Client: What are we starting from, and how does it sit?

The target is pyruvate synthase subunit porC, or possibly one domain of it: MTNEILLAGFGGQGILFMGKMLAYFGLYENKEVSWLPSYGPEMRGGTCNCSVCVSDDPIGSPLVDSPNTLIVMNTPSYDKFIGSVVPGGTVIIDSTLVDAKCDRTDINVYYVPATALANEHDMKGLANIILVGKLLKETNLTSMETVKKAMEKVIPPKKAHLIDANIKAIELGMAQ

The starting design is a 78-residue minibinder: MMTFEELLEEFRKKGYGPFLMMFPYPSNPDSVVDLEVEDEDNLEEDVEEFFENLRKNYSEEEIKRILDLIEKAFKERQ

A model of the two together, with the target as the first chain:
Amino acid sequence: MTNEILLAGFGGQGILFMGKMLAYFGLYENKEVSWLPSYGPEMRGGTCNCSVCVSDDPIGSPLVDSPNTLIVMNTPSYDKFIGSVVPGGTVIIDSTLVDAKCDRTDINVYYVPATALANEHDMKGLANIILVGKLLKETNLTSMETVKKAMEKVIPPKKAHLIDANIKAIELGMAQ
Amino acid sequence: MMTFEELLEEFRKKGYGPFLMMFPYPSNPDSVVDLEVEDEDNLEEDVEEFFENLRKNYSEEEIKRILDLIEKAFKERQ
Repeated sequence: MTNEILLAGFGGQGILFMGKMLAYFGLYENKEVSWLPSYGPEMRGGTCNCSVCVSDDPIGSPLVDSPNTLIVMNTPSYDKFIGSVVPGGTVIIDSTLVDAKCDRTDINVYYVPATALANEHDMKGLANIILVGKLLKETNLTSMETVKKAMEKVIPPKKAHLIDANIKAIELGMAQ
Repeated sequence: MMTFEELLEEFRKKGYGPFLMMFPYPSNPDSVVDLEVEDEDNLEEDVEEFFENLRKNYSEEEIKRILDLIEKAFKERQ
């Protein structure tokens, strides 16, 4: 099984951290992983994206051109990447930030008001992690048991006080 | 296969920040090595540390595979 995940949004939304977290989840599932942030001219509008591969097989390319899983947190990323999702793929959209309504019928699209949920639950800065939780629910990439184990590695020891908040944000996303 | 000097040049040309994390055979997740370069001031030191950690944690064949994937990643970036 190979998960080819593309995460896209704008700077300051923690897109790269989401990817690192997913990579460590895959690592603690004893899978081969890669994590590749995208930099370049497209970043000038404040957009960024991140490719994450988690596979039982050797990874051939760390760049995800045709994702089977997409998270978008802004409209420009939605417009750019929605067409690249393979048939049967999973798309998770922060519906607080993205007005677009996908008209594809061959993919599974989920509208999660992650930014609104983060504000409602006093989870400042954790909308991205709520979306990670939704991804875990829909892909079964890992379990909460593994999330808790891997979180100690993903979050530096001097920031250990953030572990519980990230776990709670993942649990909230999984409930969506 | 990406070399030390080629990696310095790619970061200078294409920008800094977290770049790549690869775990082809993660028998011990705590031994994983990632590549992250914050800026030009840290470039040579961070890349040197990356290569040192690769040699510490991976076989010659695994290192070659990691460096080949890094080279492909840079060639595929826009």

Consultant: The binder combines helices and strands, and has no dependable placement on the target. All structures and binding effects here come from computation, not measurement. Each round substitutes binder residues in the reference, the best design so far.

Client: In the first round, how do leucine 20 to glutamate and serine 31 to phenylalanine alter the interaction?

Consultant: The predicted interaction is diminished. The first strand gains a charge and a loop gains an aromatic ring, but neither design docks convincingly, so contacts cannot explain it.

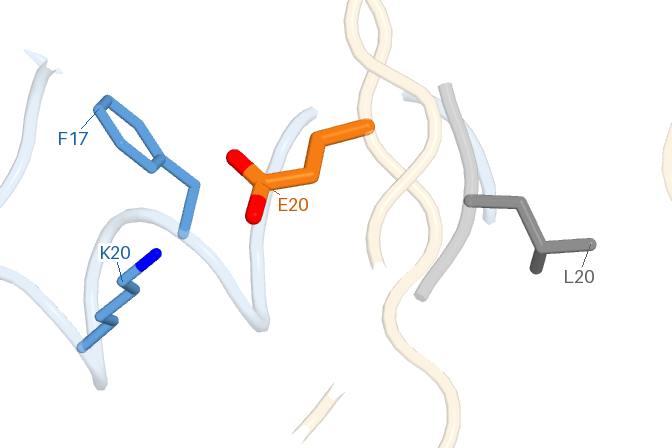
Leucine 20 to glutamate (old side chain gray, new orange) near target Phe17 and Lys20 (blue), with the old binder overlaid on the new pose. The close-ups each come from a single predicted structure, whose polar contacts are dashed; a bond that most other predictions lack is treated as absent in the text.

Client: With aspartate 34 to glutamate and asparagine 53 to glutamate, is the complex more or less stable?

Consultant: Less stable, by prediction. The second strand gets a longer acid and the second helix a new one, while the placement stays uncertain.

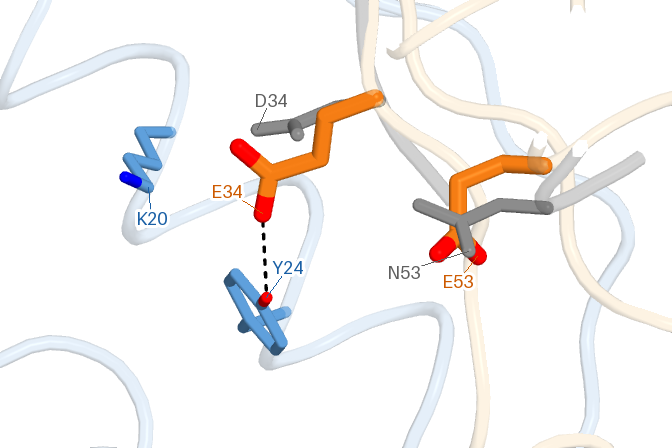
Aspartate 34 to glutamate and asparagine 53 to glutamate, with target Lys20 and Tyr24.

Client: Do leucine 20 to glutamate and proline 24 to glycine make the binder less sticky?

Consultant: Yes, it is modelled as less sticky. Both lie in the first strand, and there is still no trustworthy interface to interpret.

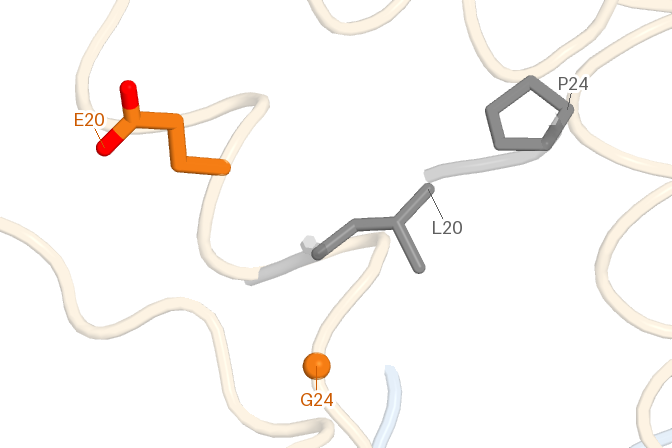
Proline 24 to glycine and leucine 20 to glutamate, old binder overlaid on the new pose, with no target residue close enough to draw.

Client: Do phenylalanine 23 to tyrosine and proline 26 to tyrosine make a weaker or stronger partner?

Consultant: Weaker, the prediction suggests. Tyrosines in the first strand and the following loop leave the binder unsettled.

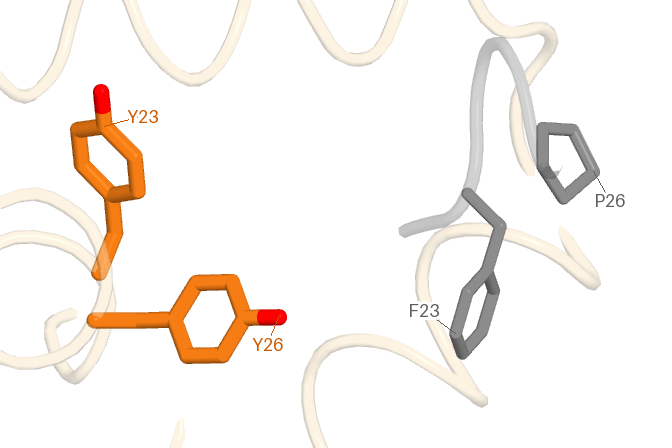
Phenylalanine 23 to tyrosine and proline 26 to tyrosine, old binder overlaid on the new pose, with no target residue close enough to draw.

Client: Do tyrosine 16 to valine, proline 29 to phenylalanine and glutamate 76 to valine give a stronger partner than the reference?

Consultant: No, a weaker one is expected. These hydrophobic replacements, two in loops and one in the third helix, yield no clear docking. The starting design remains the reference.

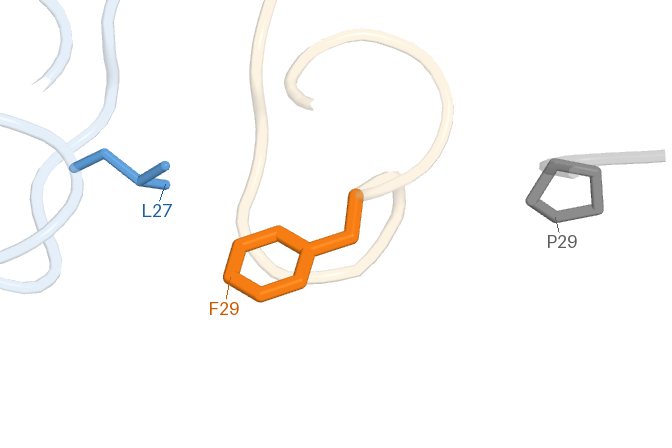
Proline 29 to phenylalanine near target Leu27, old binder overlaid on the new pose.

Client: How do proline 24 to glycine, valine 32 to alanine and isoleucine 70 to valine alter the interaction?

Consultant: The computed interaction is enhanced, and all three enter the reference. A defined pose appears, with binder Gly24 hydrogen bonding backbone to backbone with target Val33. Loop residue Ala32 grazes target Tyr24 and Leu27, while Val70 in the third helix makes no lasting contact.

Proline lacks a backbone NH, so removing it may help the strands pair. But the same glycine lost ground alongside Glu20, so it cannot take sole credit.

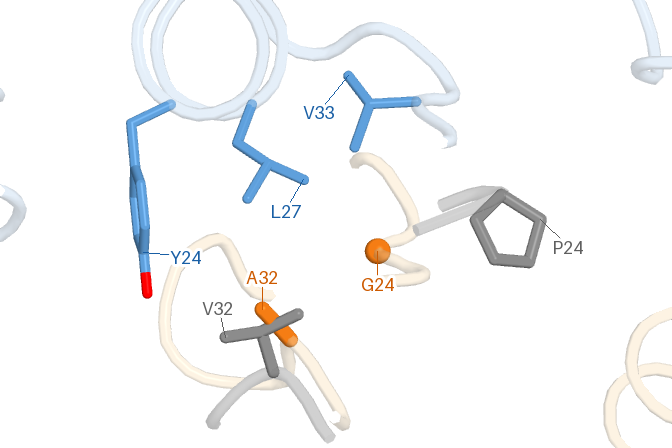
Proline 24 to glycine and valine 32 to alanine with target Tyr24, Leu27 and Val33, old binder overlaid on the new pose.

Client: With proline 29 to tryptophan and leucine 69 to tyrosine, is the complex more or less stable?

Consultant: Far less stable in the prediction, and the pose becomes unreliable. In the reference, binder Pro29 rests against target Leu27 and Tyr28, and Leu69 against target Ile59 and Pro62. Larger rings may crowd either patch.

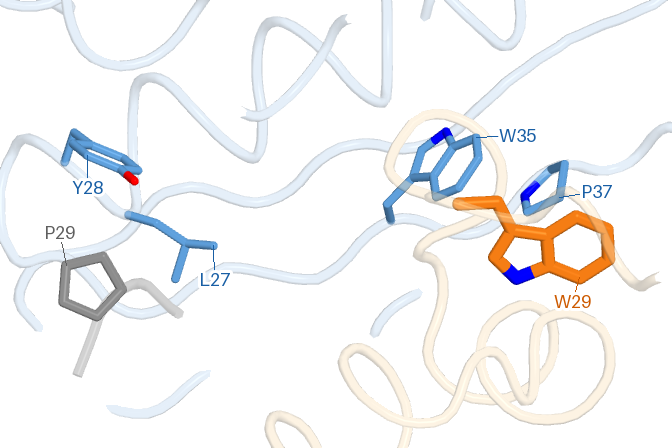
Proline 29 to tryptophan with target Leu27, Tyr28, Trp35 and Pro37, the variant overlaid on the earlier pose.

Client: Do proline 18 to methionine and leucine 69 to asparagine make it less sticky?

Consultant: Yes, less sticky as modelled, and the docking is again doubtful. Binder Pro18 leans on target Tyr39 in the reference, and polar asparagine seems a poor match for Leu69's hydrophobic patch. Both replacements of Leu69 lose ground, though neither comes alone.

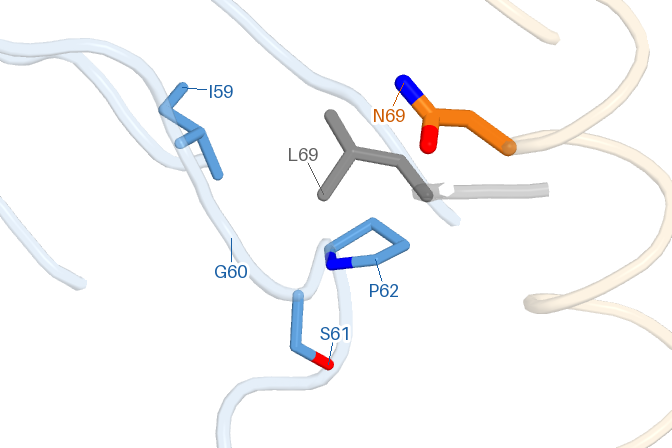
Leucine 69 to asparagine, with target Ile59, Gly60, Ser61 and Pro62.

Client: Do leucine 20 to methionine and proline 26 to serine make a weaker or stronger partner?

Consultant: Apparently neither, by prediction, so the reference stays. Binder Met20 covers target Trp35 and Pro37 as leucine does. Ser26 keeps proline's contact with target Asn30 but gives up target Lys31 and Glu32, at no evident net cost.

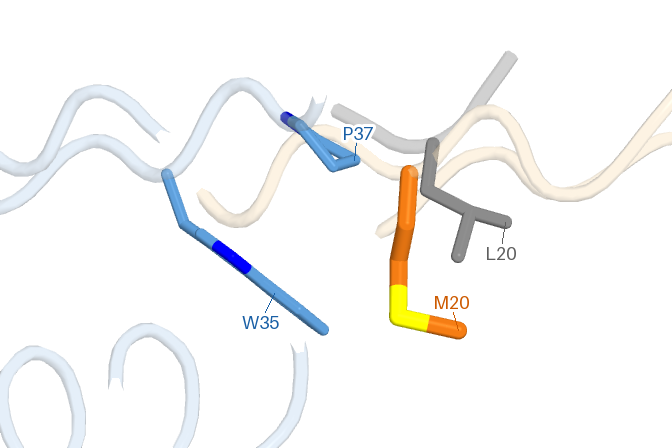
Leucine 20 to methionine beside target Trp35 and Pro37.

Client: Do arginine 65 to proline and alanine 73 to glutamine give a stronger partner?

Consultant: No, the predicted partner is weaker, with no secure placement. Proline removes binder Arg65's salt bridge to target Glu32 and may distort the third helix. Glutamine also brings a polar group to where Ala73 brushes the nonpolar target residues Leu36 and Pro62.

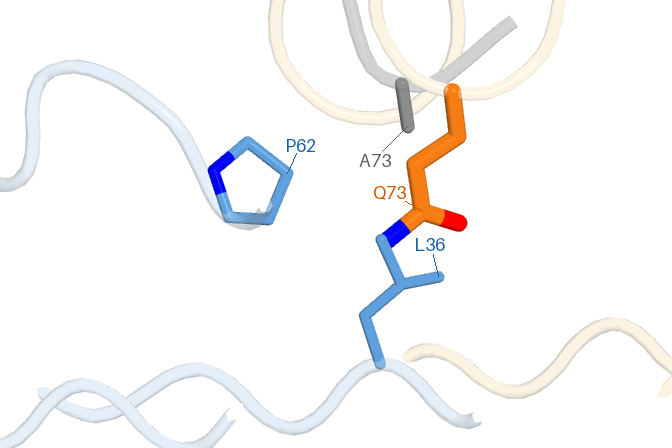
Alanine 73 to glutamine with target Leu36 and Pro62, the variant overlaid on the earlier pose.

Client: How do serine 31 to phenylalanine and alanine 73 to valine alter the interaction?

Consultant: The predicted interaction is greatly enhanced, and both are kept. Binder Val73 nestles against target Leu36 and Pro62, which alanine only skims. Phe31 lightly meets target Leu27, where serine has no stable contact, while binder Pro29 loosens from target Leu27 and Tyr28. Valine filling a hydrophobic gap is a plausible explanation, but the two are not separated.

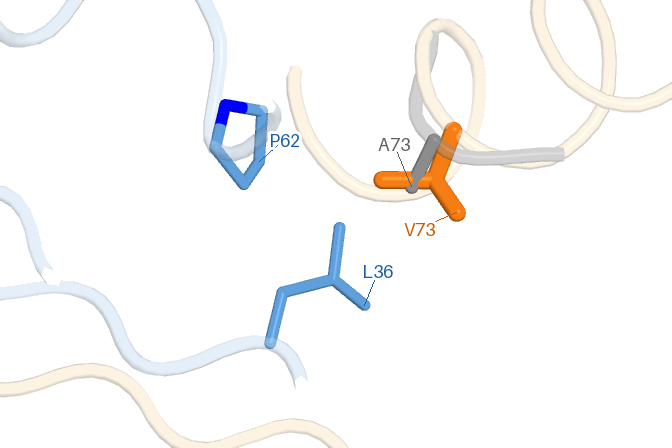
Alanine 73 to valine beside target Leu36 and Pro62.

Client: With leucine 20 to glutamate and aspartate 34 to glutamate, is the complex more or less stable?

Consultant: More stable, as computed, making this the new reference. Binder Glu20 retains leucine's contact with target Trp35, loses target Pro37 and forms a salt bridge to target Lys20. Glu34, one carbon longer than the uninvolved aspartate, reaches that lysine too. Binder Lys72 and Arg77 gain contacts with target Ser61 and Tyr39 respectively, while binder Asp30 loses its hydrogen bond to target Tyr28.

Both substitutions appear in earlier losing rounds with other companions. Perhaps these charges help only once the binder is well seated.

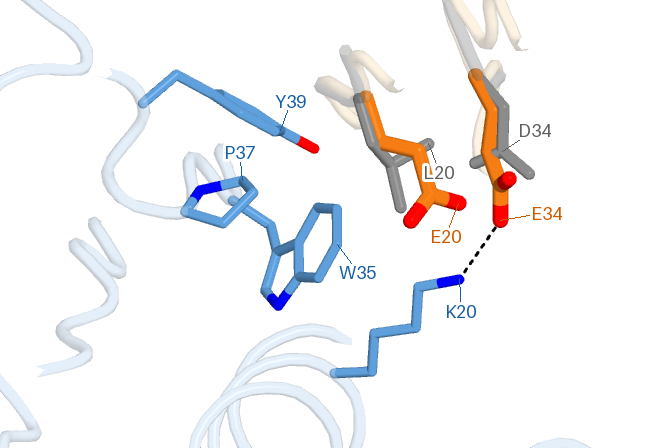
Leucine 20 to glutamate and aspartate 34 to glutamate, with target Lys20, Trp35, Pro37 and Tyr39.

Client: Do glutamate 10 to leucine and tyrosine 25 to valine make it less sticky?

Consultant: No, it is expected to be stickier, and both carry forward. Binder position 10, in the first helix, has no persistent target contact either way, and Val25 lies against target Glu32 as tyrosine does. The contacts leave this gain unexplained.

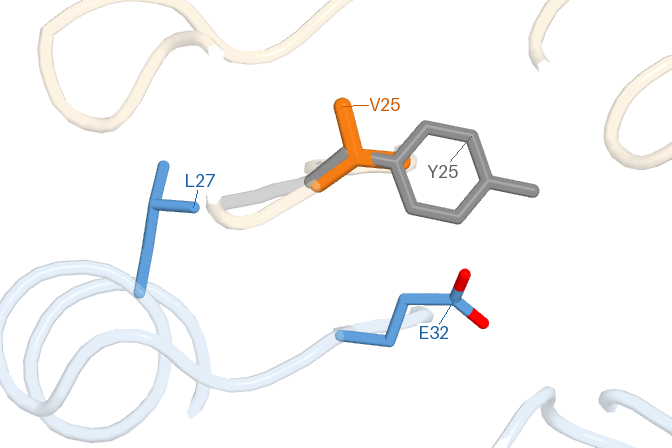
Tyrosine 25 to valine, with target Leu27 and Glu32.

Client: Do phenylalanine 19 to glutamine and aspartate 68 to serine make a weaker or stronger partner?

Consultant: Neither, the prediction suggests, so they are not kept. Unlike phenylalanine, binder Gln19 just reaches target Leu36 and Tyr39, while position 68 stays uninvolved. Binder Met21 slips off target Leu36 and Pro62, and Val25 off target Glu32.

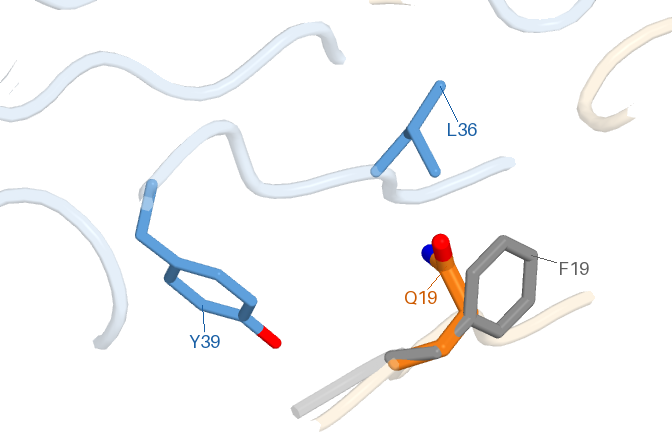
Phenylalanine 19 to glutamine near target Leu36 and Tyr39.

Client: Do proline 18 to lysine and lysine 75 to glutamate give a stronger partner?

Consultant: No, an equivalent one is predicted, and the reference stands. Binder Lys18 rests on target Tyr39 like proline, perhaps through its hydrocarbon stem, and position 75 engages nothing consistently with either charge. Binder Asp30 regains its bond to target Tyr28, while Val25 leaves target Glu32.

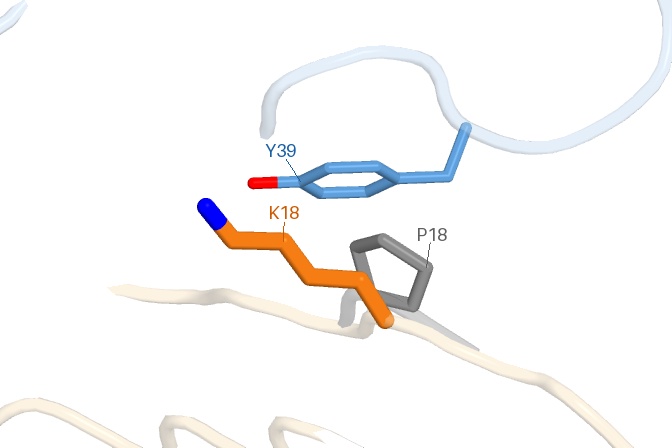
Proline 18 to lysine beside target Tyr39.

Client: How do methionine 2 to leucine and glutamate 76 to serine alter the interaction?

Consultant: The modelled interaction is essentially unaltered, so neither is adopted. Binder position 2 stays out of the interface. Glu76 hydrogen bonds to target Ser61 and lies against Leu63, but sits near the like charge of target Asp65. Serine only skims Leu63, so losing the bond and relieving the repulsion may cancel. Binder Leu69 also gains target Ser61, while Arg77 loses target Leu36.

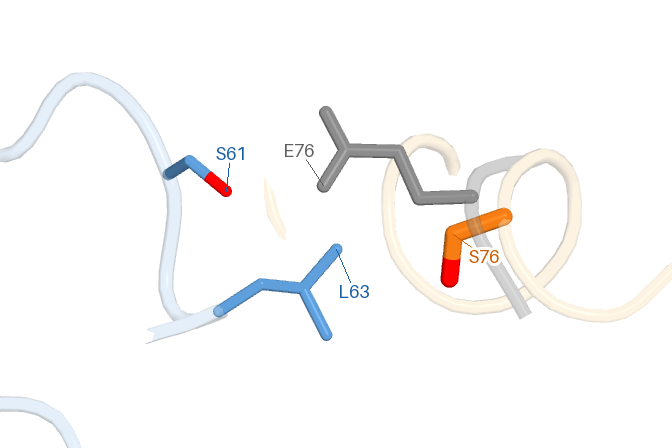
Glutamate 76 to serine, with target Ser61 and Leu63.

Client: With phenylalanine 19 to glutamine and isoleucine 63 to arginine, is the complex more or less stable?

Consultant: About equally stable by prediction, leaving the reference unchanged. Binder Gln19 again brushes target Leu36 and Tyr39, and Met21 again loses target Leu36 and Pro62, which hints that the glutamine causes that trade. Binder Phe23 picks up target Pro62, and position 63 stays uninvolved.

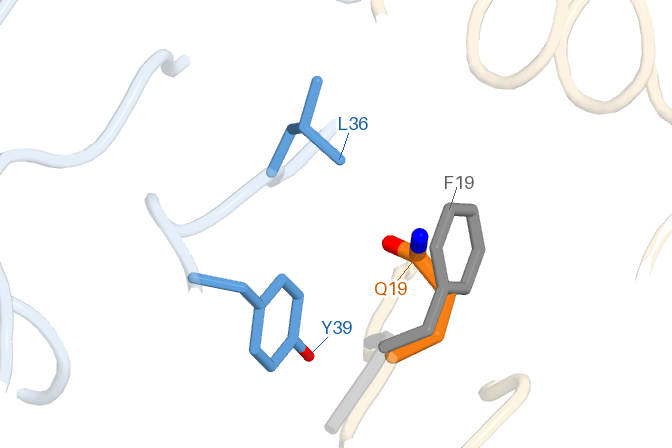
Phenylalanine 19 to glutamine, with target Leu36 and Tyr39.

Client: Do glycine 24 to leucine and proline 29 to glutamate make it less sticky?

Consultant: Yes, far less sticky in the prediction. Binder Leu24 keeps the backbone bond to target Val33 and presses against target Ala23, Tyr24, Leu27 and Val33. Glu29 exchanges proline's faint contacts for packing against target Tyr28 and a salt bridge to target Lys149, while binder Ala32 loses target Tyr24.

The added contacts do not explain the drop. Leucine may crowd the strand pairing, or the loop may need proline's rigidity.

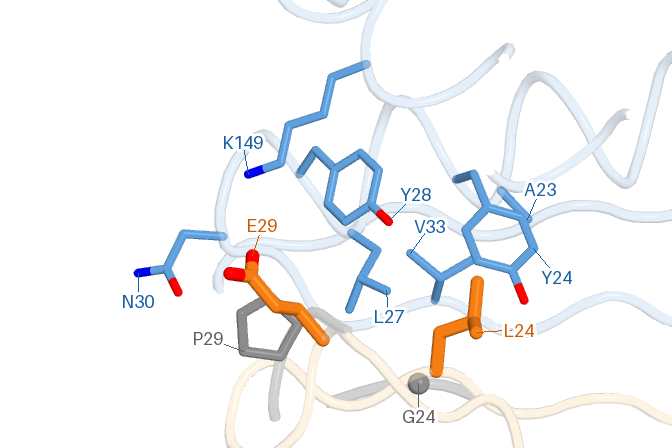
Glycine 24 to leucine and proline 29 to glutamate, with target Ala23, Tyr24, Leu27, Tyr28, Asn30, Val33 and Lys149.

Client: Which design comes out best overall?

Consultant: The one from the thirteenth round, which has a well-defined interface and is predicted to bind far better than the start. It carries Leu10, Glu20, Gly24, Val25, Phe31, Ala32, Glu34, Val70 and Val73.

Its sequence is: MMTFEELLELFRKKGYGPFEMMFGVPSNPDFAVELEVEDEDNLEEDVEEFFENLRKNYSEEEIKRILDLVEKVFKERQ

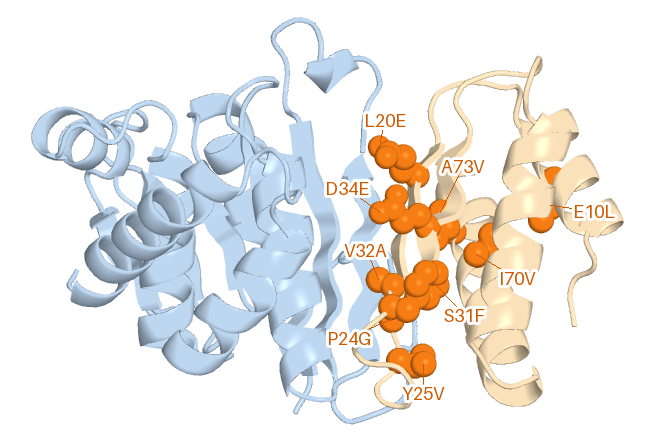
The final complex, target pale blue and binder pale orange, with side chains that differ from the start as orange spheres.

Client: What does this target want from a binder?

Consultant: The predictions favor a strand paired with the target's own, through backbone bonds from binder Met22 to target Trp35 and from binder Gly24 to target Val33. They favor moderately sized hydrophobic side chains nearby: binder Met21 and Val73 against target Leu36 and Pro62, and binder Leu69 against target Ile59 and Pro62.

Around that core, they favor complementary charges, with binder Glu34 meeting target Lys20 and binder Arg65 meeting target Glu32. In the final model, binder Glu20 lies against target Trp35 and hydrogen bonds to target Tyr39. Binder positions 18, 19, 26 and 76 look more tolerant.

They disfavor proline or leucine at binder position 24, replacing Pro29, tyrosine or asparagine at 69, proline at 65 and glutamine at 73. Each warning is tentative, because those substitutions never come alone.